Designing a nanobody against a plasmid maintenance killer protein

The target is the plasmid maintenance system killer protein of Bifidobacterium bifidum, and the sequence used here may be one domain of it. The site of interest spans helical segments, a short stretch of strand and the neighboring loops. The binder is a 124-residue nanobody with three variable loops, CDR1, CDR2 and CDR3.

Target sequence: MRTRDKELNDFLYGGRYPNDYPAGLERALMRKLQMLKAAHDLKDLRIPPGNRLEPLKGGLAGHWSIRVNKQWRLVFQWDTTEREATDVYFDDYHD

Starting binder: QVQLQESGGGLVQAGGSLRLSCTTSGFISDDTEDSWFRQAPGEEREFVGAIDSDDGDTDYADSVKGRFTISRDNAKNTFYLQMNSLKTEDTAVYYCAKLDLSLPPYFLSRKYYWGQGTQVTVSS

Here is the predicted structure of the unmutated complex.
């Protein structure tokens, strides 16, 4: 798995929760990151259904997202050759 | 060992309300995603909604948003589905499920605990 930001990468591998991330989402974000890291195929991310796995459109075409909560998502690309999430970032999507 | 049991199903008129309960016996973990699914005759089982045990975050299928609410009572090892403004399309067998979030993520994709199902019938 490859992240867009150093801060997100450091958090995934045992670093601190970034200061500019919303309070109270540390555990939820880590769970979703571990799901992305463990997935072998995109379809694995359909479980649990609350991930809301969906392809993004427009300027984010070629990206996918999974839900962290009502306001936040993880956005990523999927490398079918290496079978891993790439360009992963934590995104505030206004719902 | 671990068993989930639904209750509260039955017959109700369209526009009415029902509250389903799911009680867990045995221990899973204190870190679960608790969810409801339903299956109408001749259809695949569909997701209804879920609640996270840690932060209480909820998510619902679009077909039930604004009408259904999931809640928990940890003291009773029970979680609920409050169904309001019921439609005939909500007629189905409703299943509760728990996903143990404390396990490694690759097991998460493969391991639900399921209830036996309870019938909800909405008459016009």
């Amino acid at each position: 798995m490859r992240t867009r930001d150093k801060e997100l990468n450091d958090f995934l591998y045992g670093g601190r929760y970034p200061n500019d991330y919303p309070a109270g989402l540390e555990r939820a974000l880590m769970r979703k990151l571990q799901m992305l890291k463990a997935a072998h195929d995109l379809k694995d991310l359909r479980i649990p259904p609350g991930n809301r796995l969906e392809p993004l459109k427009g300027g984010l075409a070629g990206h996918w997202s999974i839900r962290v909560n009502k306001q936040w998502r993880l956005v990523f690309q999927w490398d079918t050759t290496e079978r891993e999430a790439t360009d992963v970032y934590f995104d505030d999507y206004h719902d | 060992q671990v068993q989930l049991q639904e209750s509260g199903g039955g017959l109700v008129q369209a526009g009415g309300s029902l509250r389903l309960s799911c009680t867990t016996s045995g221990f899973i973990s204190d870190d679960t995603e608790d969810s409801w699914f339903r299956q109408a005759p001749g259809e695949e089982r569909e997701f209804v909604g879920a609640i996270d045990s840690d932060d209480g975050d909820t998510d619902y299928a679009d077909s039930v948003k604004g009408r259904f609410t999931i809640s928990r009572d940890n003291a009773k090892n029970t979680f609920y589905l409050q169904m309001n403004s019921l439609k005939t399309e909500d007629t189905a067998v409703y299943y509760c499920a728990k996903l143990d979030l404390s396990l490694p993520p690759y097991f998460l994709s493969r391991k639900y605990y399921w209830g036996q199902g309870t019938q909800v019938t909405v008459s016009s």

All structures and outcomes here are computed predictions, and none comes from an experiment. Numbering runs sequentially along each chain, without an antibody scheme. Each round makes substitutions in the best binder so far, called the incumbent.

Round 1 combines D31->N in CDR1 with P105->L and S109->D in CDR3. The starting binder cannot be placed reliably on the target, so the old residues have no assignable contacts. The substitutions are expected to leave affinity about where it was. The variant's placement is also uncertain, and the starting binder remains the incumbent.

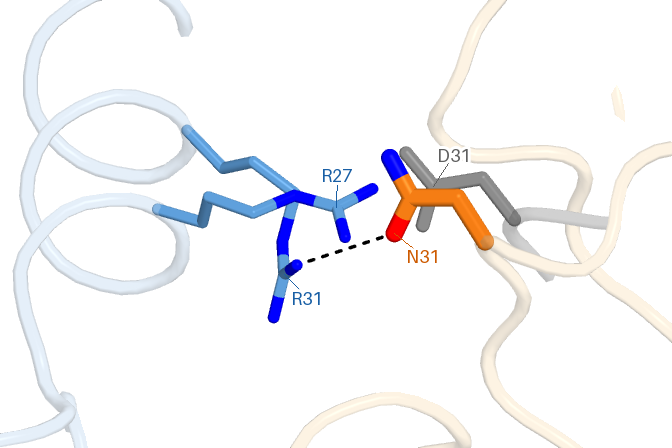
D31->N is shown near target R27 and R31, with the old side chain in gray, the new one in orange and target residues in blue. The close-ups each come from a single predicted structure, whose polar contacts are dashed; only those that persist from model to model count as bonds in the text.

Round 2 makes Y112->L in CDR3, again with no known contacts for the old residue. The variant is predicted to be strongly affinity-enhancing and becomes the incumbent. The binder now has a defined position, with L112 resting against target P49. A plausible reading is that leucine fits against the nonpolar proline ring where the larger tyrosine cannot.

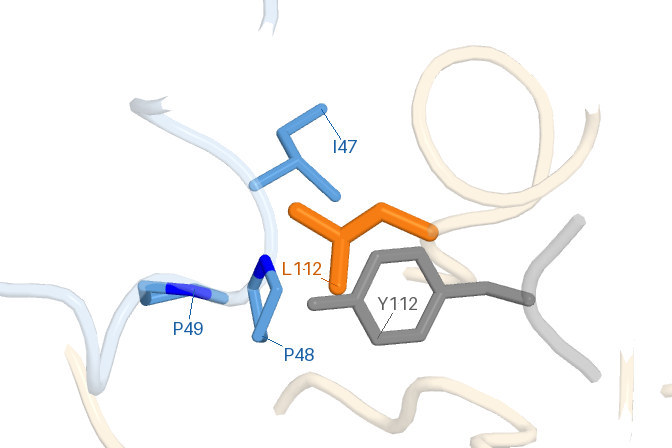
Y112->L is shown with target I47, P48 and P49.

Round 3 makes P105->W, replacing a proline that lies against target Q34 and M35. Carrying it, the binder is essentially unchanged in predicted binding, and the incumbent stays. The tryptophan covers target M35, A38, A39, D44 and L45 and hydrogen-bonds to the backbone of I47, while binder R110 gains a salt bridge to target D44. The contacts do not explain why this wider footprint brings no gain.

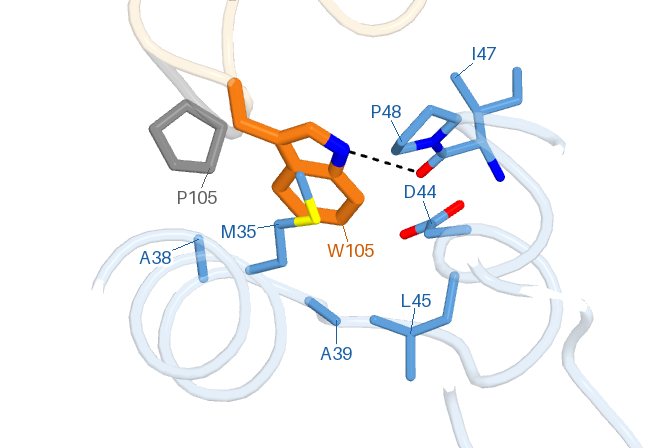
P105->W is shown with target M35, A38, A39, D44, L45 and I47.

Round 4 makes D57->W in CDR2, where the aspartate forms a salt bridge with target R67 and touches N69. Modelled affinity afterward stands far below that of the incumbent. Tryptophan contacts target N69 and K70, but the salt bridge is gone. So are the backbone hydrogen bond from binder T58 to target R67 and the contact of binder D59 with target R52. The charge pair probably helps hold this whole stretch of CDR2 in place.

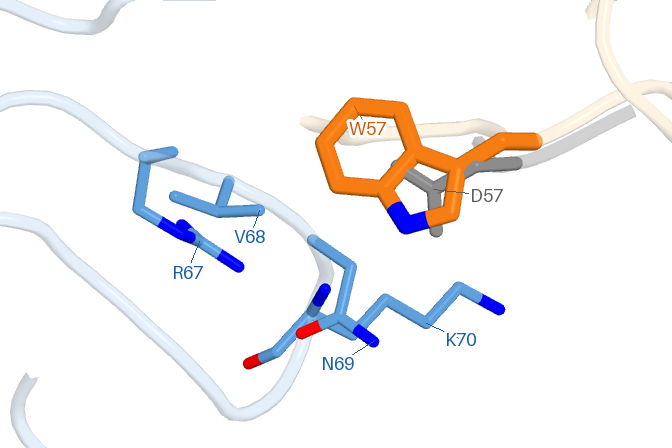
D57->W is shown with target R67, V68, N69 and K70.

Round 5 makes L101->E in CDR3, where leucine leans on target R31. The predicted effect on affinity is detrimental. Glutamate keeps the contact and even adds a salt bridge to R31. Arginine has a hydrocarbon stem as well as a charged tip, and the new pairing may not repay the cost of taking a carboxylate out of water to lie there.

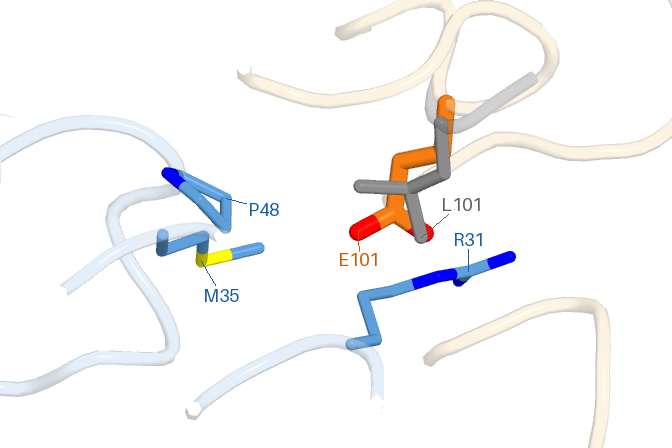
L101->E is shown with target R31, M35 and P48.

Round 6 concerns L99->V, at a CDR3 position touching target I47 and P48. Predicted binding improves, and V99 joins L112 in the incumbent. Valine touches the same residues, so the contacts alone do not account for the gain. Its shorter side chain may simply fit with less crowding.

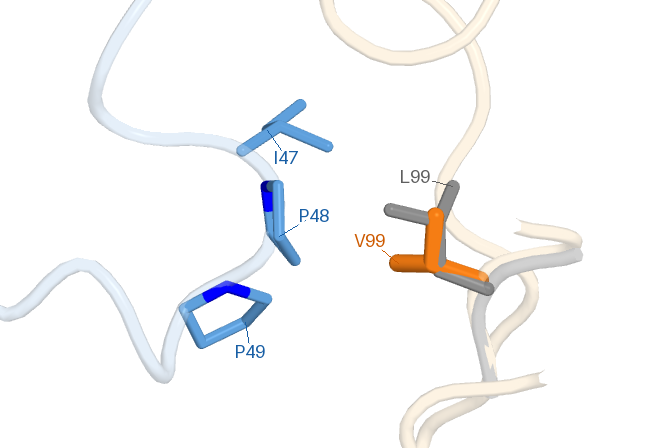
L99->V is shown with target I47, P48 and P49.

Round 7 makes Y106->N in CDR3, where tyrosine only grazes target A38. The substitution is expected to leave affinity intact and is not kept. Asparagine grazes A38 too, although binder D59 loses its contact with target R52. The aromatic ring seems to contribute little.

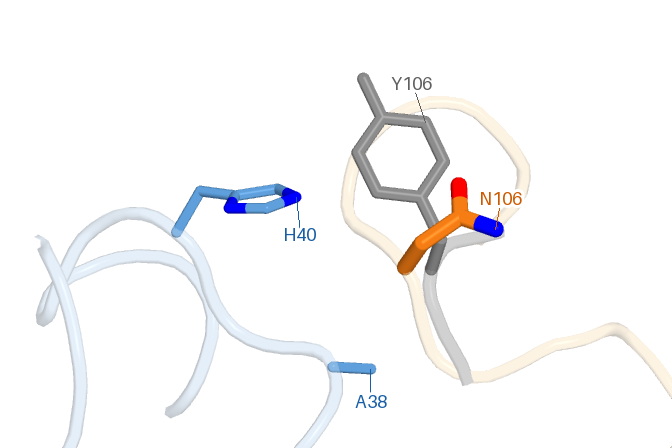
Y106->N is shown with target A38 and H40.

Round 8 makes L108->V, at a CDR3 residue in light contact with target M35 and I47. The variant is predicted to be affinity-preserving, and the incumbent stays. Valine brushes the same residues and P48, suggesting a peripheral position where either aliphatic side chain serves.

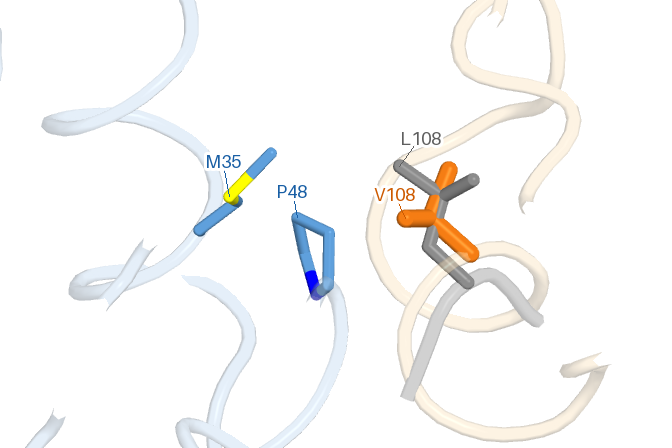
L108->V is shown with target M35 and P48.

Round 9 combines D52->L in CDR2 with P105->W and F107->P in CDR3. Of the old residues, only P105 has a steady contact, with target Q34. Carrying all three, the binder roughly matches the incumbent in computed binding and is set aside. L52 reaches target N69, W105 repeats its round 3 contacts, and P107 has no steady partner. Binder E33, D59 and Y60 gain contacts with target P49, K70 and R52, respectively. However, binder D57 and T58 lose their bonds to target R67, and D59 leaves target R52, so gains and losses may cancel.

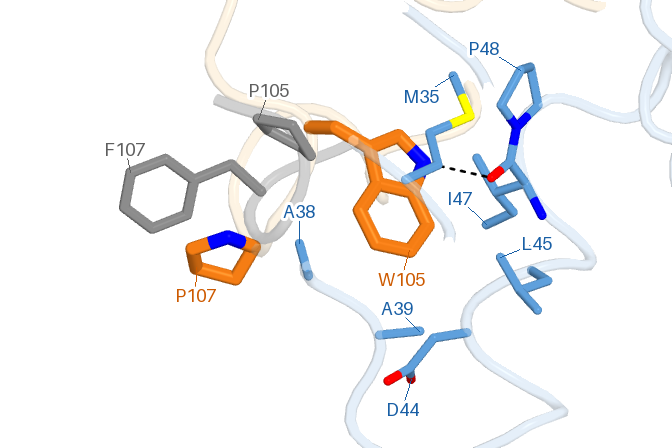
P105->W and F107->P are shown with target M35, A38, A39, D44, L45 and I47.

Round 10 combines D31->A, L101->F and P105->R. Beforehand, D31 forms salt bridges with target R27 and R31, L101 touches target R31 and P48, and P105 touches target Q34. Predicted affinity stands far below that of the incumbent. Neither A31 nor R105 holds a steady contact, while F101 adds target M35 to leucine's partners. Binder D52 and D54 now pair with target R31, and binder Y106 meets M35. Losing the D31 charge and adding an arginine near a basic surface could both hurt, but no single substitution can be blamed.

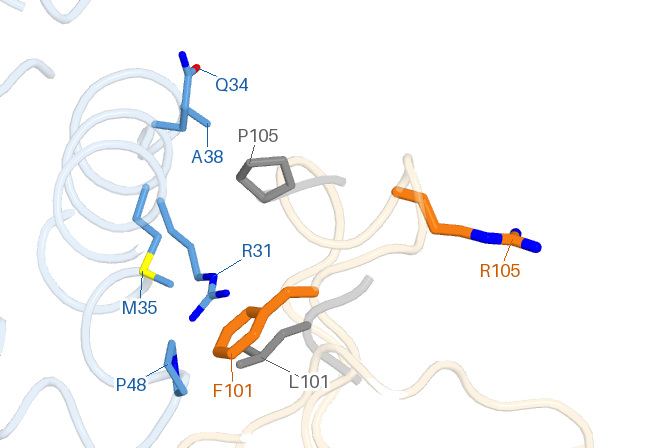
L101->F and P105->R are shown with target R31, Q34, M35, A38 and P48.

Round 11 makes Y106->D, returning to the tyrosine that skims target A38. No real effect on affinity is expected, and the incumbent stays. Aspartate skims A38 as well, and binder P105 picks up target M35. Position 106 appears too marginal for even a negative charge to matter.

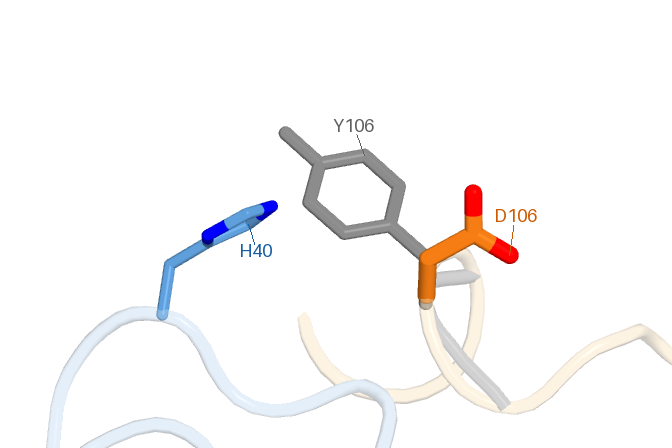
Y106->D is shown with target H40.

Round 12 concerns S109->T, where serine sits against target D44. Predicted binding holds, and the substitution is not adopted. Threonine has no lasting contact with the target, which suggests that the serine's contact is worth little.

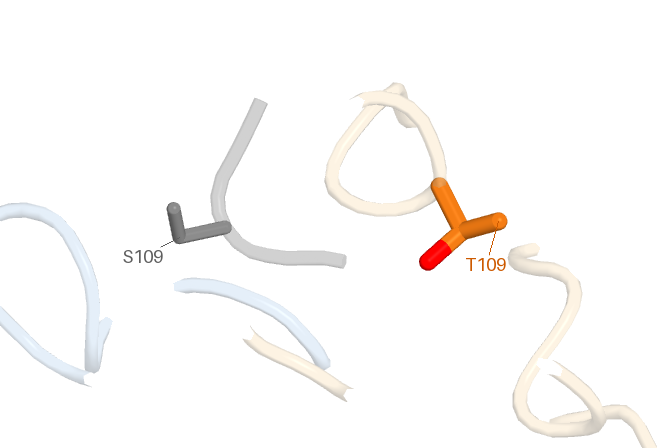
S109->T is shown with the old binder laid onto the new pose and no target residue near enough to draw.

Round 13 makes D31->W, replacing the aspartate paired with target R27 and R31. This is expected to lower affinity. Tryptophan lies against both arginines without the salt bridges, while binder D52 pairs with target R31 and binder P105 reaches target M35. The likely lesson is that, once the binder is seated, bulk here does not replace a complementary charge.

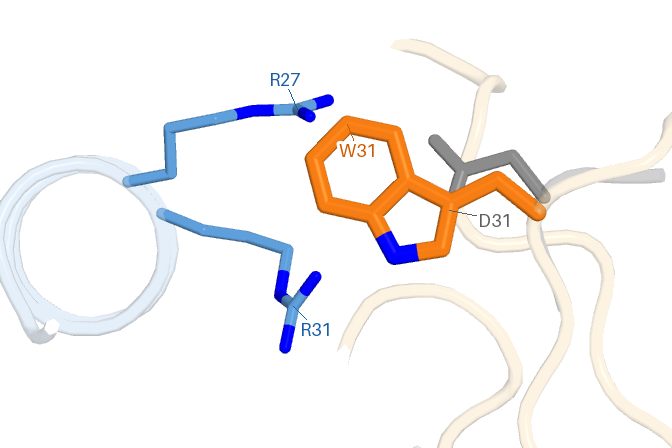
D31->W is shown with target R27 and R31.

Round 14 combines E33->V in CDR1 with D54->W and T58->Y in CDR2. E33 touches target P48 and hydrogen-bonds to the backbone of G50, D54 forms a salt bridge with target R27, and the backbone of T58 bonds to target R67. The variant is predicted to be strongly affinity-lowering. It can no longer be positioned with confidence, so its contacts are unknown. Removing acidic anchors is a plausible cause, though the three effects cannot be separated.

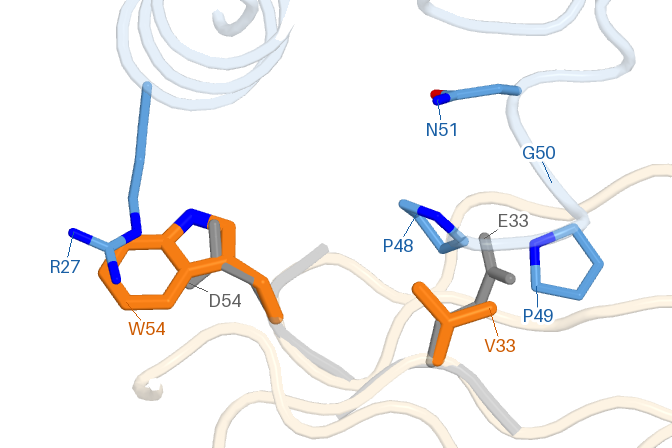
E33->V and D54->W are shown with target R27, P48, P49, G50 and N51, with the variant laid onto the earlier design's pose.

Round 15 makes T58->E, at the residue whose backbone hydrogen-bonds to target R67. Carrying it, the binder is about unchanged in modelled binding, and the incumbent stays. The bond persists, as is reasonable for a main-chain interaction, and the added charge finds no salt bridge.

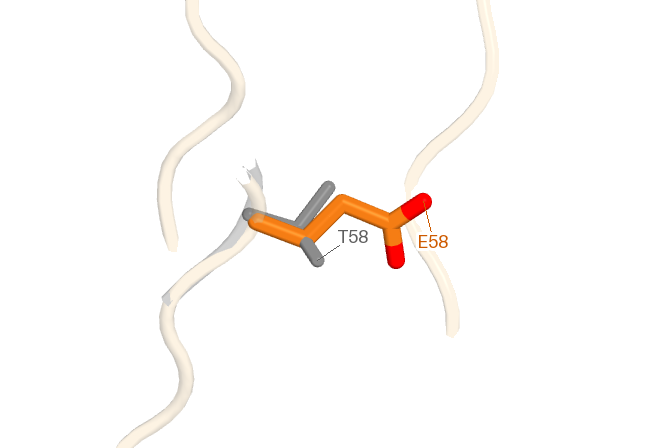
T58->E is shown with no target residue near enough to draw.

Round 16 combines V99->L, L103->R and L112->Y in CDR3. V99 touches target I47 and P48, L112 touches target P49, and L103 has no steady partner. Computed affinity falls far below that of the incumbent, and the binder loses its defined placement. Two of these substitutions restore starting residues, so the result fits rounds 2 and 6, but the role of the new arginine is unresolved.

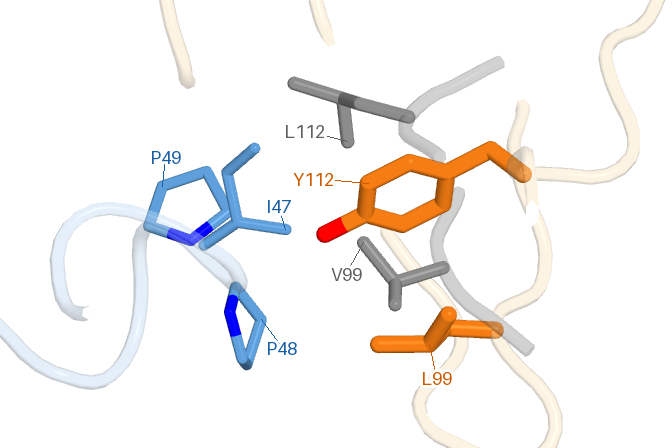
V99->L and L112->Y are shown with target I47, P48 and P49.

Round 17 combines L101->I, P105->W and Y106->N. L101 rests on target R31 and P48, P105 on target Q34, and Y106 just reaches target A38. The predicted effect is beneficial, and all three enter the incumbent. I101 keeps leucine's partners and adds a backbone hydrogen bond to R31. W105 lies against target Q34, M35 and P48, with a backbone hydrogen bond to Q34, and N106 has no steady contact.

Elsewhere, binder D54 gains a salt bridge to target R31, binder L103 and F107 reach target R31 and A38, respectively, and binder V99 leaves target I47. CDR3 seems to settle differently along the helix. Because the other two substitutions were neutral alone, L101->I is a tempting explanation, but it is not tested by itself and the combination may be what matters.

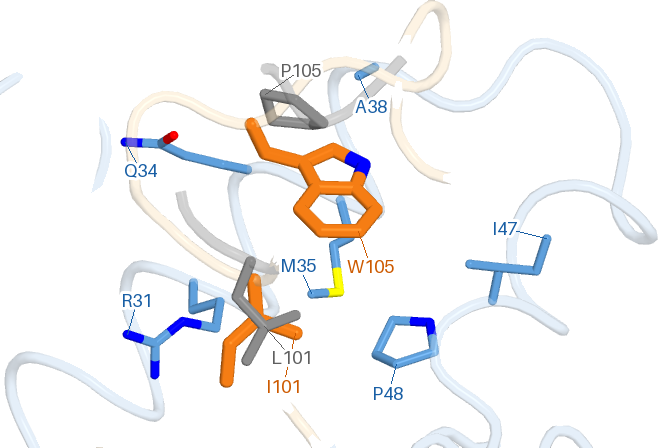
P105->W and L101->I are shown with target R31, Q34, M35, A38, I47 and P48.

Round 18 concerns S35->V in CDR1, where serine makes glancing contact with target P49. Predicted binding worsens. Valine makes fuller contact with P49, so the contacts give no obvious reason. Its branched side chain may crowd the proline or disturb neighboring binder residues.

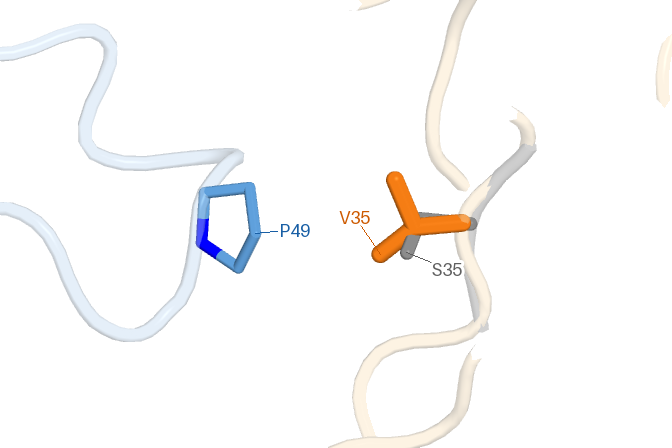
S35->V is shown with target P49.

Round 19 makes W105->G, removing the side chain that lies against target Q34, M35 and P48. The substitution is expected to leave affinity about intact, and the incumbent stays. Glycine retains the backbone hydrogen bond to Q34. Binder F107 shifts from target A38 to Q34, and binder L108 meets target A38 and H40. The indole ring appears dispensable, perhaps because its neighbors compensate.

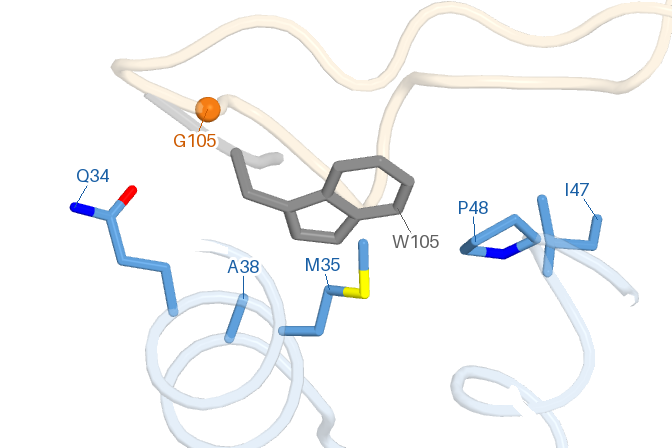
W105->G is shown with target Q34, M35, A38, I47 and P48.

The best design overall is the incumbent from round 17, carrying L99->V, L101->I, P105->W, Y106->N and Y112->L. It is predicted to bind far better than the starting binder, and its interface is modelled with confidence.

Final binder: QVQLQESGGGLVQAGGSLRLSCTTSGFISDDTEDSWFRQAPGEEREFVGAIDSDDGDTDYADSVKGRFTISRDNAKNTFYLQMNSLKTEDTAVYYCAKVDISLPWNFLSRKLYWGQGTQVTVSS

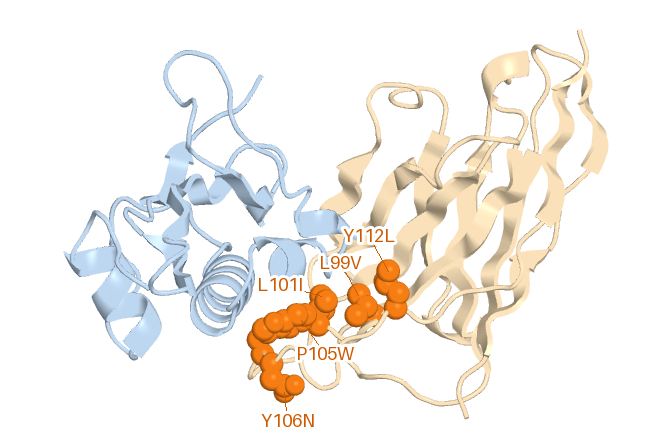
The whole final complex is shown with the target in pale blue, the binder in pale orange and the side chains that differ from the start as orange spheres.

The predictions favor a binder that fits closely around target P48 and P49 with modest nonpolar side chains. Leucine at binder position 112 gives the largest isolated gain, and valine at 99 adds to it. Binder framework residues F37 and F47 also meet P49, while binder E33 touches P48 and bonds to the backbone of target G50. Extra bulk here is disfavored, whether tyrosine at 112, leucine at 99 or valine at 35.

Around that patch, the predictions favor acidic residues facing the target's arginines. Binder D31 and D54 pair with target R27 and R31, D52 with R31, D57 with target R67, and D59 with target R52 and R67. The evidence is clearest at 31 and 57, where trading aspartate for tryptophan lowers predicted affinity. Placement matters, since glutamate adds nothing at 58 and is harmful at 101.

Along the target helix from M30 to A38, the favored design presents nonpolar I101, L103 and F107, with backbone hydrogen bonds from positions 101 and 105. The side chains at 105, 106, 108 and 109 tolerate the single substitutions tried. The predictions thus favor keeping 101 aliphatic, preserving the salt bridges and avoiding large residues added merely to cover more surface.